The target is a PBP superfamily domain-containing protein from Gammaproteobacteria: MLAVVLWCCTVKSAAASTVVVNNSVVLDKLTSAQLRSIFTMRQIQWPDGSPIYVVVLPDDSAEHQRFSREQLRLFPYQLTNIWDRQSFSGTASRPWLAKDQAHMMELLRTTPGSIGYVEQYQADPAVKEVRIE

The starting antibody Fv, numbered sequentially along its heavy (HC) and light (LC) chains: VH: QVQLQQPGAELVKPGASVKLSCKASGYTFTDNVMNWVKQRPGQGLEWIGNIFPEDGETNYNERFKSKATLTVDTSSSTAYMQLSSLTSDDSAVYYCARQDDEVLVMAYWGQGTLVTVSA VL: EIVMTQAAPSVPVTPGESVSISCRSSKSLLTSDGEGPLYWFLQRPGQSPQLLIYRYSHRYSGVPDRFSGSGSGTAFTLRISRVEAEDVGVYYCLQDFEEPYTFGAGTKLELK

This is the structural model for those sequences.
Amino acid sequence: MLAVVLWCCTVKSAAASTVVVNNSVVLDKLTSAQLRSIFTMRQIQWPDGSPIYVVVLPDDSAEHQRFSREQLRLFPYQLTNIWDRQSFSGTASRPWLAKDQAHMMELLRTTPGSIGYVEQYQADPAVKEVRIE
Amino acid sequence: QVQLQQPGAELVKPGASVKLSCKASGYTFTDNVMNWVKQRPGQGLEWIGNIFPEDGETNYNERFKSKATLTVDTSSSTAYMQLSSLTSDDSAVYYCARQDDEVLVMAYWGQGTLVTVSA
Amino acid sequence: EIVMTQAAPSVPVTPGESVSISCRSSKSLLTSDGEGPLYWFLQRPGQSPQLLIYRYSHRYSGVPDRFSGSGSGTAFTLRISRVEAEDVGVYYCLQDFEEPYTFGAGTKLELK
């Protein structure tokens, strides 16, 4: 009797997000706490003092919902409330909005200091992947 | 099965500090936010704060910032809350409560630790 | 800070009846997707709180369908149809729209 071993290919968390920065950003990894600080607009400068330009997808996009829940451990409405509160009080601006993943990559390629996320990242010389630890 | 184990009671003197523990099992400790909640006898619930166990980031209710300090020990899968400068107002049950993966709210609760501050 | 108000401290009910428990927020909890950061918990005597309803109206795993949530904006209702003896306890609403997260003062459900 031949034992059949079922080999199950698991994809990363069904479309796990890749954090991507413009090539001008001088780092290649972030902690989860740093990622949350950046995307909640609590951290607005890179370590060298240059400004961070945060780019997000729309609240109702599946990509944004997965990124917010899985990487930031926040619901999109919690994140939006944080941005609205900071914008209203004048302590930070809202993130830039990309229409879709193609527009996200366009903004990341052309904007020094920018950070965003995509699913199914493809290498591009103007940007680089950031490892989250 | 997710379990959050808390000691049943702590008796402490006014002016002292106490460190309350919440030992987690049945899941990967670093994956989920841990909350702490206070309940005075016969009264309602107050959110104290939370901690992200992966990196130790904390968020506090302003009313508890000078009272409570949240920490974790990932090697033992244990969350801690230290309460300082205890007074009779600190006599209460203190719960730890883990956020659920899908609903991102306090779905898994410990049984609570009764802290009694008495001379 | 968002104040959550449960105006009724207790509600007596006869088993088999339906009851509604109200909660109001001092600030609108509306979100862009129409679901709000409003939750209901039950604390039975001598027990820890347990989650019943999340995001206004969704029943958490294992919660009987006689529990339903409704409302939006600043006014929210937990409805319990065909109340059973095991439903006795204190019901709390909670918001997690902004920190600090805040609970209502609770509404005690008592059997006559």

All structures and binding effects described here are predicted by computation, and none has been measured.

Step 1 is HC E54D + HC V103L. HC E54 only grazes target S32, and HC V103 grazes target F75. The pair is predicted to be beneficial and becomes the baseline, the design that the next swaps build on. HC D54 forms a salt bridge with target R36, while HC L103 stays at the edge of target F75. LC D96 gains a backbone hydrogen bond to target Q78, and LC F97 settles against target Y77. The shorter acid may meet the arginine better, though neither swap is tested alone.

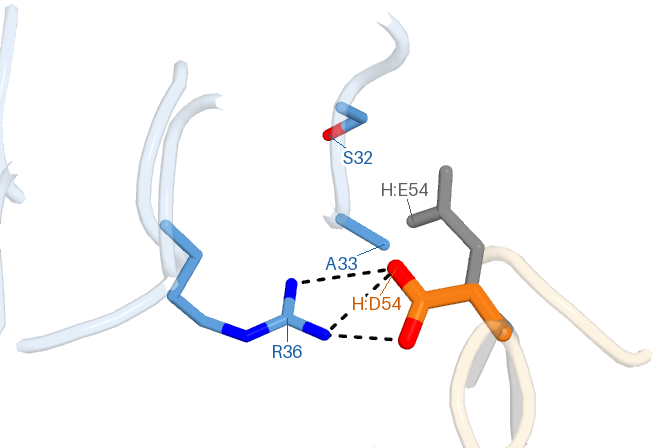
HC E54D near target S32, A33 and R36, with the old binder overlaid on the new pose, the old side chain gray, the new one orange and target residues blue. These views use one predicted model apiece and draw its polar contacts as dashes; a bond that most other predictions lack is treated as absent in the text.

Step 2, LC T31P + LC P37I, changes two residues resting against target Y77. The prediction is strongly deleterious, and the baseline stays. No reliable pose emerges, but adding one proline and removing another may reshape CDR-L1 where it meets the tyrosine.

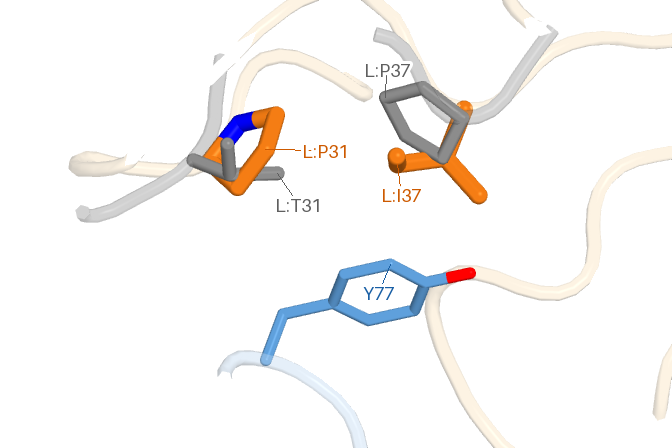
LC T31P + LC P37I beside target Y77.

Step 3 is HC L104F, at a leucine lying against target R69, R73, L74 and F75. This swap is predicted to be strongly deleterious and is dropped. The complex cannot be modelled with confidence, so crowding by the larger, rigid ring is only a possible explanation.

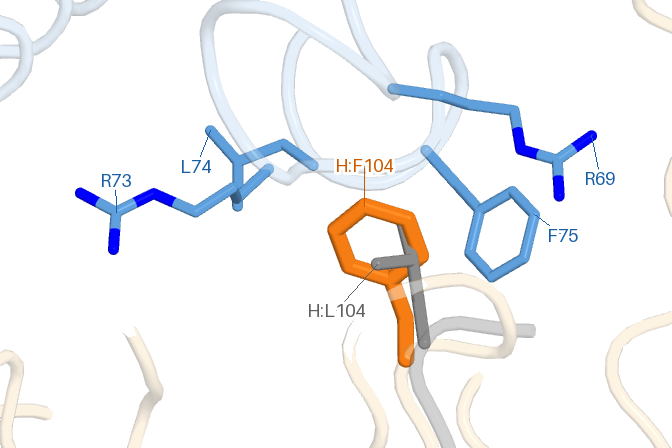
HC L104F with target R69, R73, L74 and F75.

Step 4, LC S32L, replaces a serine that hydrogen-bonds to target D59. Its predicted effect is deleterious, so serine stays. The binder adopts a different pose, with the leucine against target W46 and P47. Trading a hydroxyl for a hydrophobic group may favor this other placement.

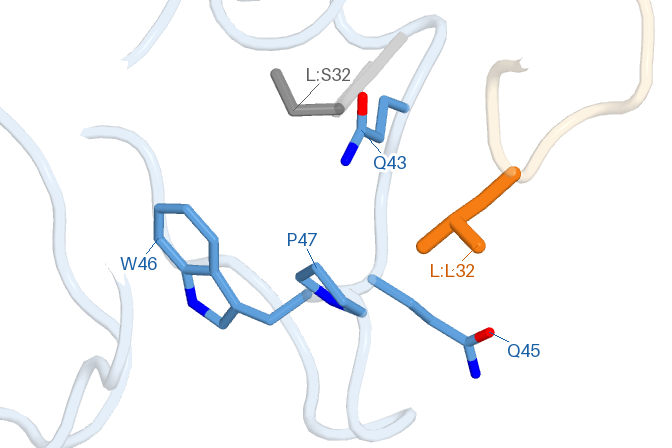
LC S32L near target Q43, Q45, W46 and P47, with the old binder overlaid on the new pose.

Step 5 is HC F52W, where the phenylalanine leans on target R36. Predicted to be strongly beneficial, it enters the baseline. The tryptophan keeps that contact and also reaches target R73 and L74, while LC D33 comes against target Q65. The broader indole probably spans more of the surface formed by the leucine and the long arginine side chains.

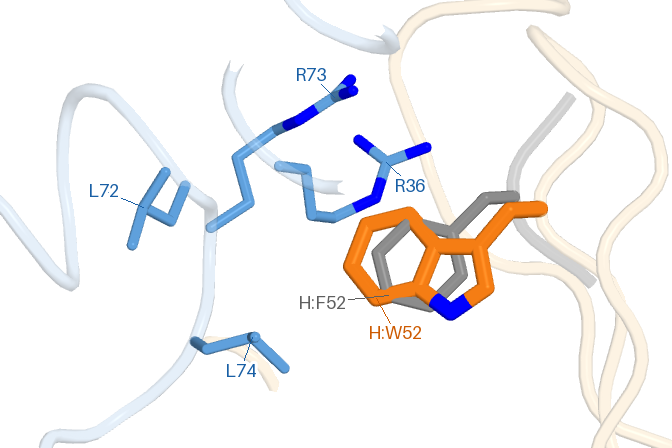
HC F52W among target R36, L72, R73 and L74.

Step 6 combines HC D55Y + LC Y39K. HC D55 touches target A33 and forms salt bridges with target R36 and R42; LC Y39 skims target F75 and Y77. The predicted result is strongly deleterious, and both are discarded. HC Y55 merely brushes the alanine, LC K39 remains marginal, and LC D96 loses its packing against target Y77. Removing an acid while adding a base likely suits this arginine-rich site poorly.

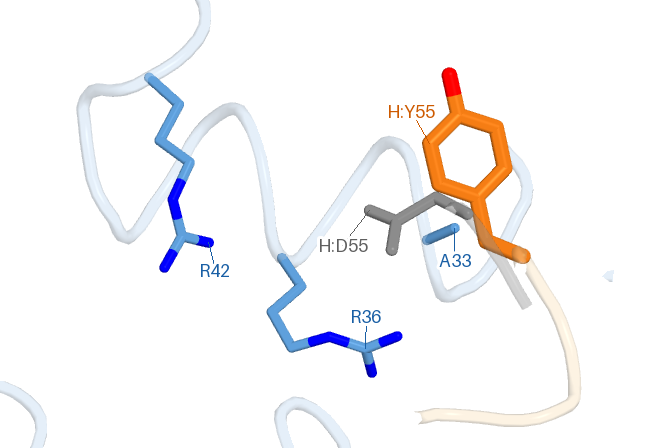
HC D55Y near target A33, R36 and R42.

Step 7 is HC Q99N + LC H58D. The glutamine hardly reaches target R73, and the histidine has no consistent target contact. Together the swaps are predicted to be beneficial, and both join the baseline. Neither new residue steadily touches the target, so contacts do not explain the gain.

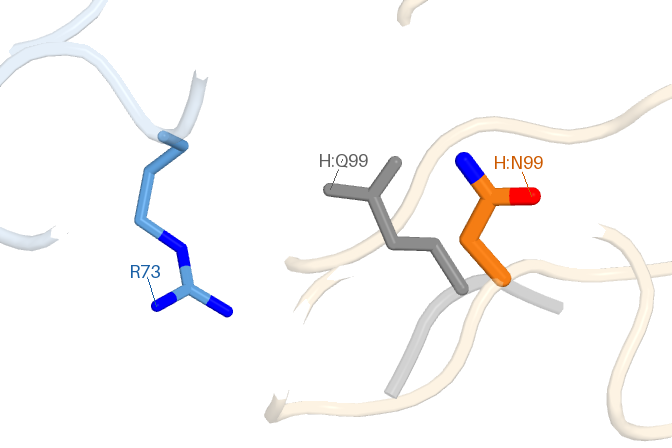
HC Q99N with target R73.

Step 8, LC D33G, removes an aspartate that sits against target Q65 and P76 and hydrogen-bonds to the backbone of target Y77. The prediction is neutral, leaving the baseline unchanged. Glycine only grazes target Q65, and LC E35 loses its salt bridge to target R69. These interactions may add little net benefit, perhaps because polar groups must shed water to form them.

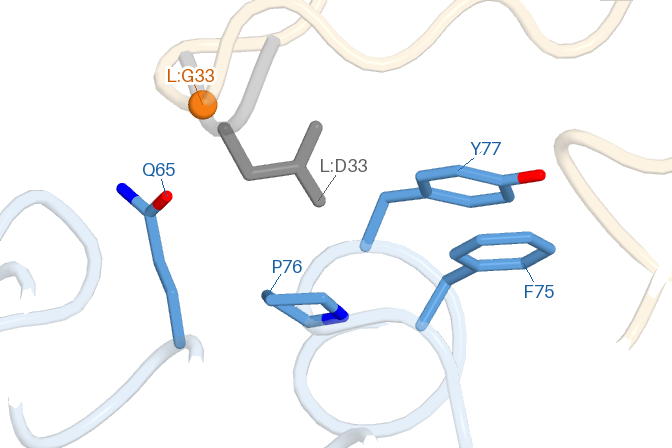
LC D33G near target Q65, F75, P76 and Y77.

Step 9, HC D101E + LC D33G, removes the same LC aspartate and changes an HC residue that makes a backbone hydrogen bond to target R73. This too is predicted to be neutral and is not kept. HC E101 lies against that arginine and forms a salt bridge with it, while LC G33 skims target D59, D60 and Q65. LC E35 gains contact with target P76 but again loses its salt bridge. The gains and losses may be small or may cancel.

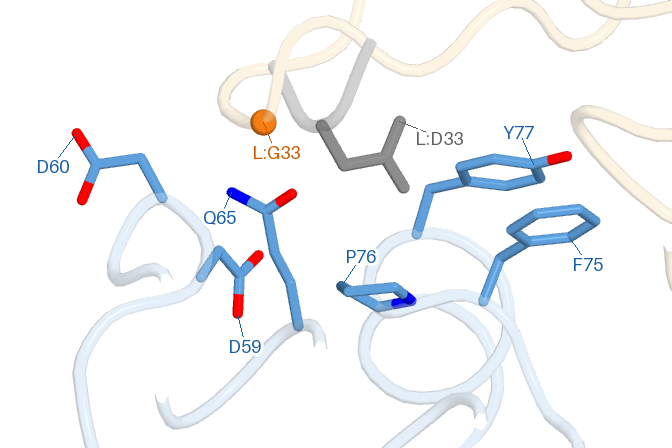
LC D33G with target D59, D60, Q65, F75, P76 and Y77.

Step 10 is LC D33Q + LC F97H. LC D33 contacts target Q65, P76 and Y77; LC F97 rests on that tyrosine and makes a backbone hydrogen bond to target N81. The pair is predicted to be deleterious and is set aside. LC Q33 contacts target D60 and Q65, hydrogen-bonding to the former's backbone, while LC H97 retains only a glancing contact with target Y77. Since glycine is tolerated at LC 33, the losses at LC 97 are a plausible but unproven cause.

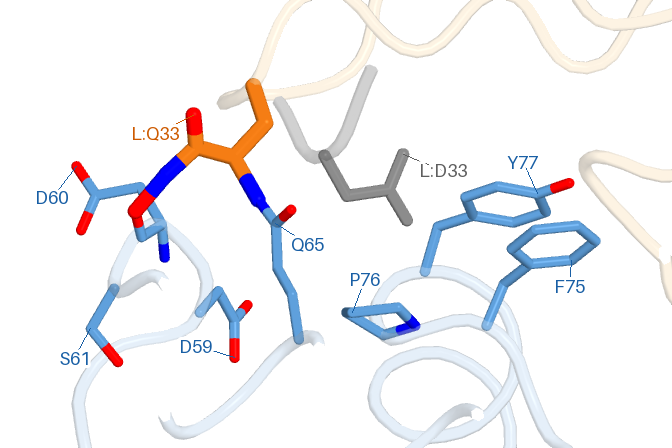
LC D33Q amid target residues including D60, Q65, P76 and Y77.

Step 11 tries HC E57Y + LC D96T. HC E57 packs and forms a salt bridge with target R42; LC D96 hydrogen-bonds to target Y77 and Q78 and lies against the tyrosine. With a neutral prediction, the baseline stands. HC Y57 keeps the packing without the charge, and LC T96 hydrogen-bonds to target Y77 through side chain and backbone. HC D54 gains a salt bridge to target R73 as LC E35 loses its own to target R69, so the changes may balance.

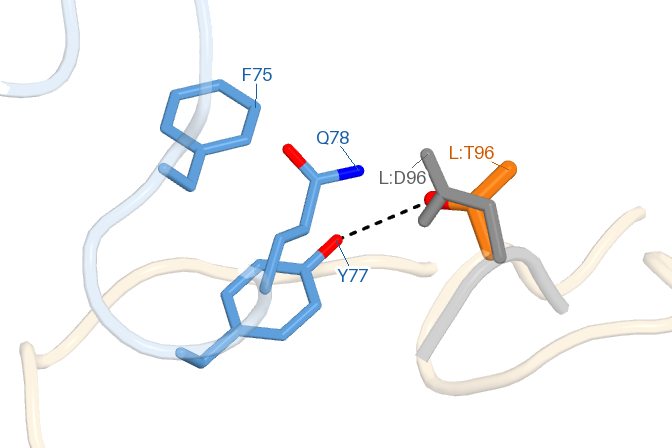
LC D96T beside target F75, Y77 and Q78.

Step 12 is HC E102S + HC L103F. HC E102 brushes target R73 and F75, and in this baseline it is HC L103 that nestles against target R69, R73, L74 and F75. A strongly deleterious effect is predicted, and neither swap is kept. The serine makes no lasting contact, and the phenylalanine holds only target L74. HC D55 also loses its salt bridge to target R36, and LC F97 its packing on target Y77. As in step 3, a ring may fit this patch less well than leucine, though the lost acid could also matter.

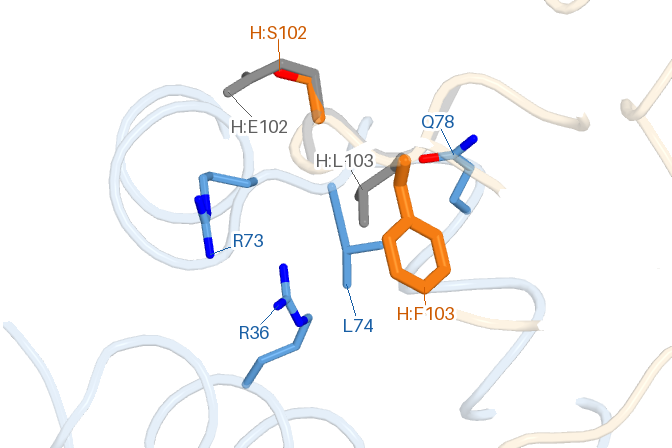
HC E102S + HC L103F near target R36, R73, L74 and Q78, with the old binder overlaid on the new pose.

Step 13 makes LC F97E + LC Y101H. LC F97 engages target Y77 and N81, while LC Y101 scarcely meets target Q78. The combination is predicted to be deleterious, so the baseline remains. Both new residues preserve the old contacts, and HC D54 gains a salt bridge to target R73, which leaves the decline unexplained.

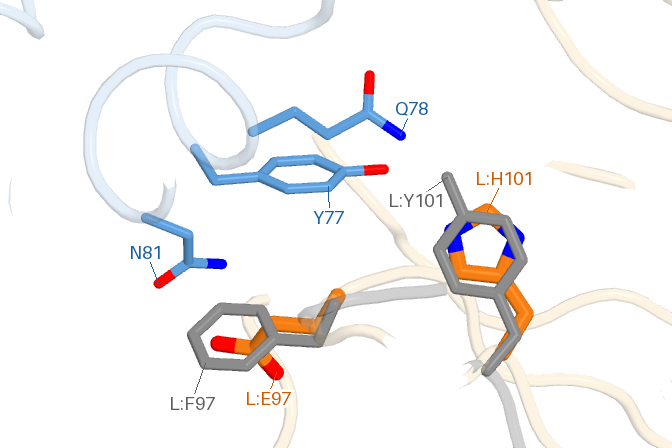
LC F97E + LC Y101H with target Y77, Q78 and N81.

Step 14, LC D96T + LC F97L, alters neighbors that both touch target Y77 and hydrogen-bond to target Q78 and N81, respectively. The predicted effect is neutral, and neither is adopted. LC T96 hydrogen-bonds to the tyrosine, and LC L97 reproduces the phenylalanine's contacts, suggesting that an aromatic ring is optional here.

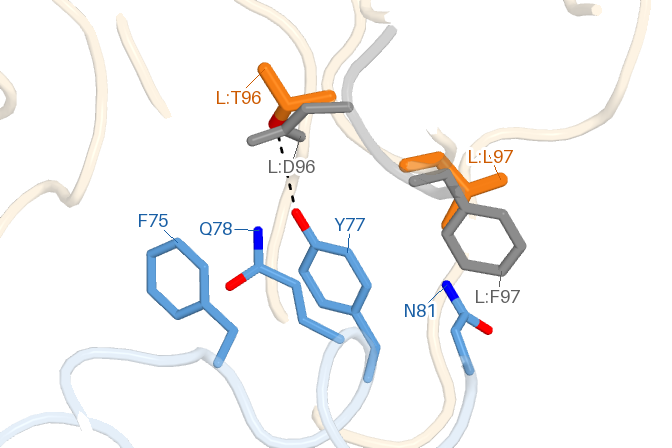
LC D96T + LC F97L near target F75, Y77, Q78 and N81.

Step 15 is HC D101E + LC S32N. HC D101 makes its backbone hydrogen bond to target R73, and LC S32 now only skirts target D60 and Q65. The swaps are predicted to be neutral and are left out. HC E101 has no stable contact this time, and LC N32 grazes target D59 and D60. The salt bridge seen in step 9 therefore seems to depend on context.

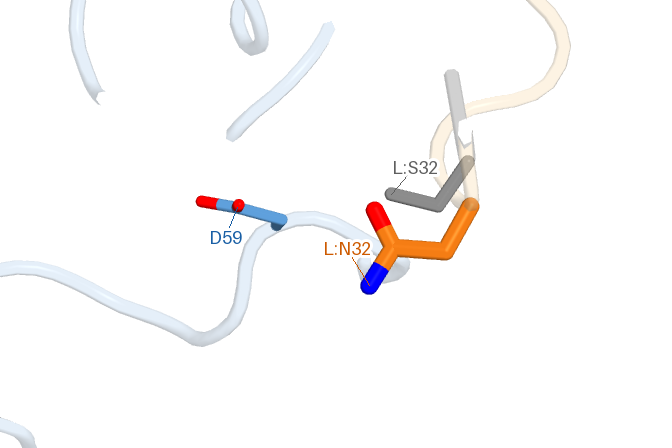
LC S32N beside target D59.

The best design overall carries HC F52W + HC E54D + HC Q99N + HC V103L + LC H58D and is predicted to bind far better than the start: VH: QVQLQQPGAELVKPGASVKLSCKASGYTFTDNVMNWVKQRPGQGLEWIGNIWPDDGETNYNERFKSKATLTVDTSSSTAYMQLSSLTSDDSAVYYCARNDDELLVMAYWGQGTLVTVSA VL: EIVMTQAAPSVPVTPGESVSISCRSSKSLLTSDGEGPLYWFLQRPGQSPQLLIYRYSDRYSGVPDRFSGSGSGTAFTLRISRVEAEDVGVYYCLQDFEEPYTFGAGTKLELK

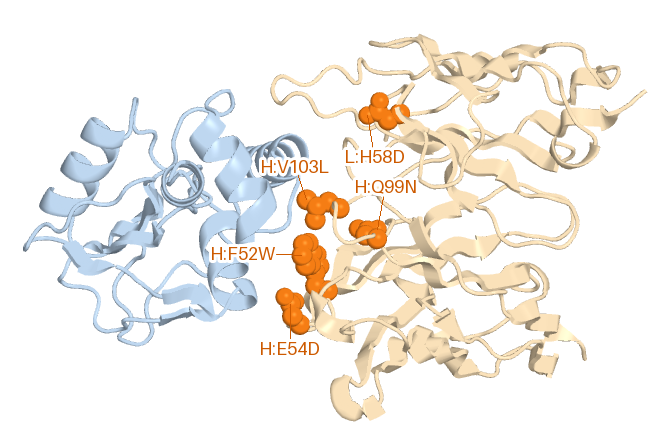
The final complex, with the target pale blue, the binder pale orange and side chains that differ from the start as orange spheres.

Against this target, the predictions favor acids around a few well-fitted hydrophobic side chains. HC D54, D55 and E57 pair with target R36 and R42, and LC E35 and E99 with target R69 and R85, although not every salt bridge appears necessary. Tryptophan at HC 52, the only improvement isolated as a single swap, spans target R36, R73 and L74, while leucine at HC 103 covers target R69, R73, L74 and F75. Around target Y77, the predictions favor keeping LC T31 and P37, with a small hydrogen-bonding residue at LC 96 and phenylalanine or leucine at LC 97. They also favor HC N99 together with LC D58, despite the lack of steady contacts.

They disfavor phenylalanine at HC 104 and leucine at LC 32. On the less certain evidence of paired swaps, they also argue against phenylalanine at HC 103, moving the CDR-L1 proline, a polar side chain at LC 97, and giving up the HC 55 acid while adding a lysine at LC 39.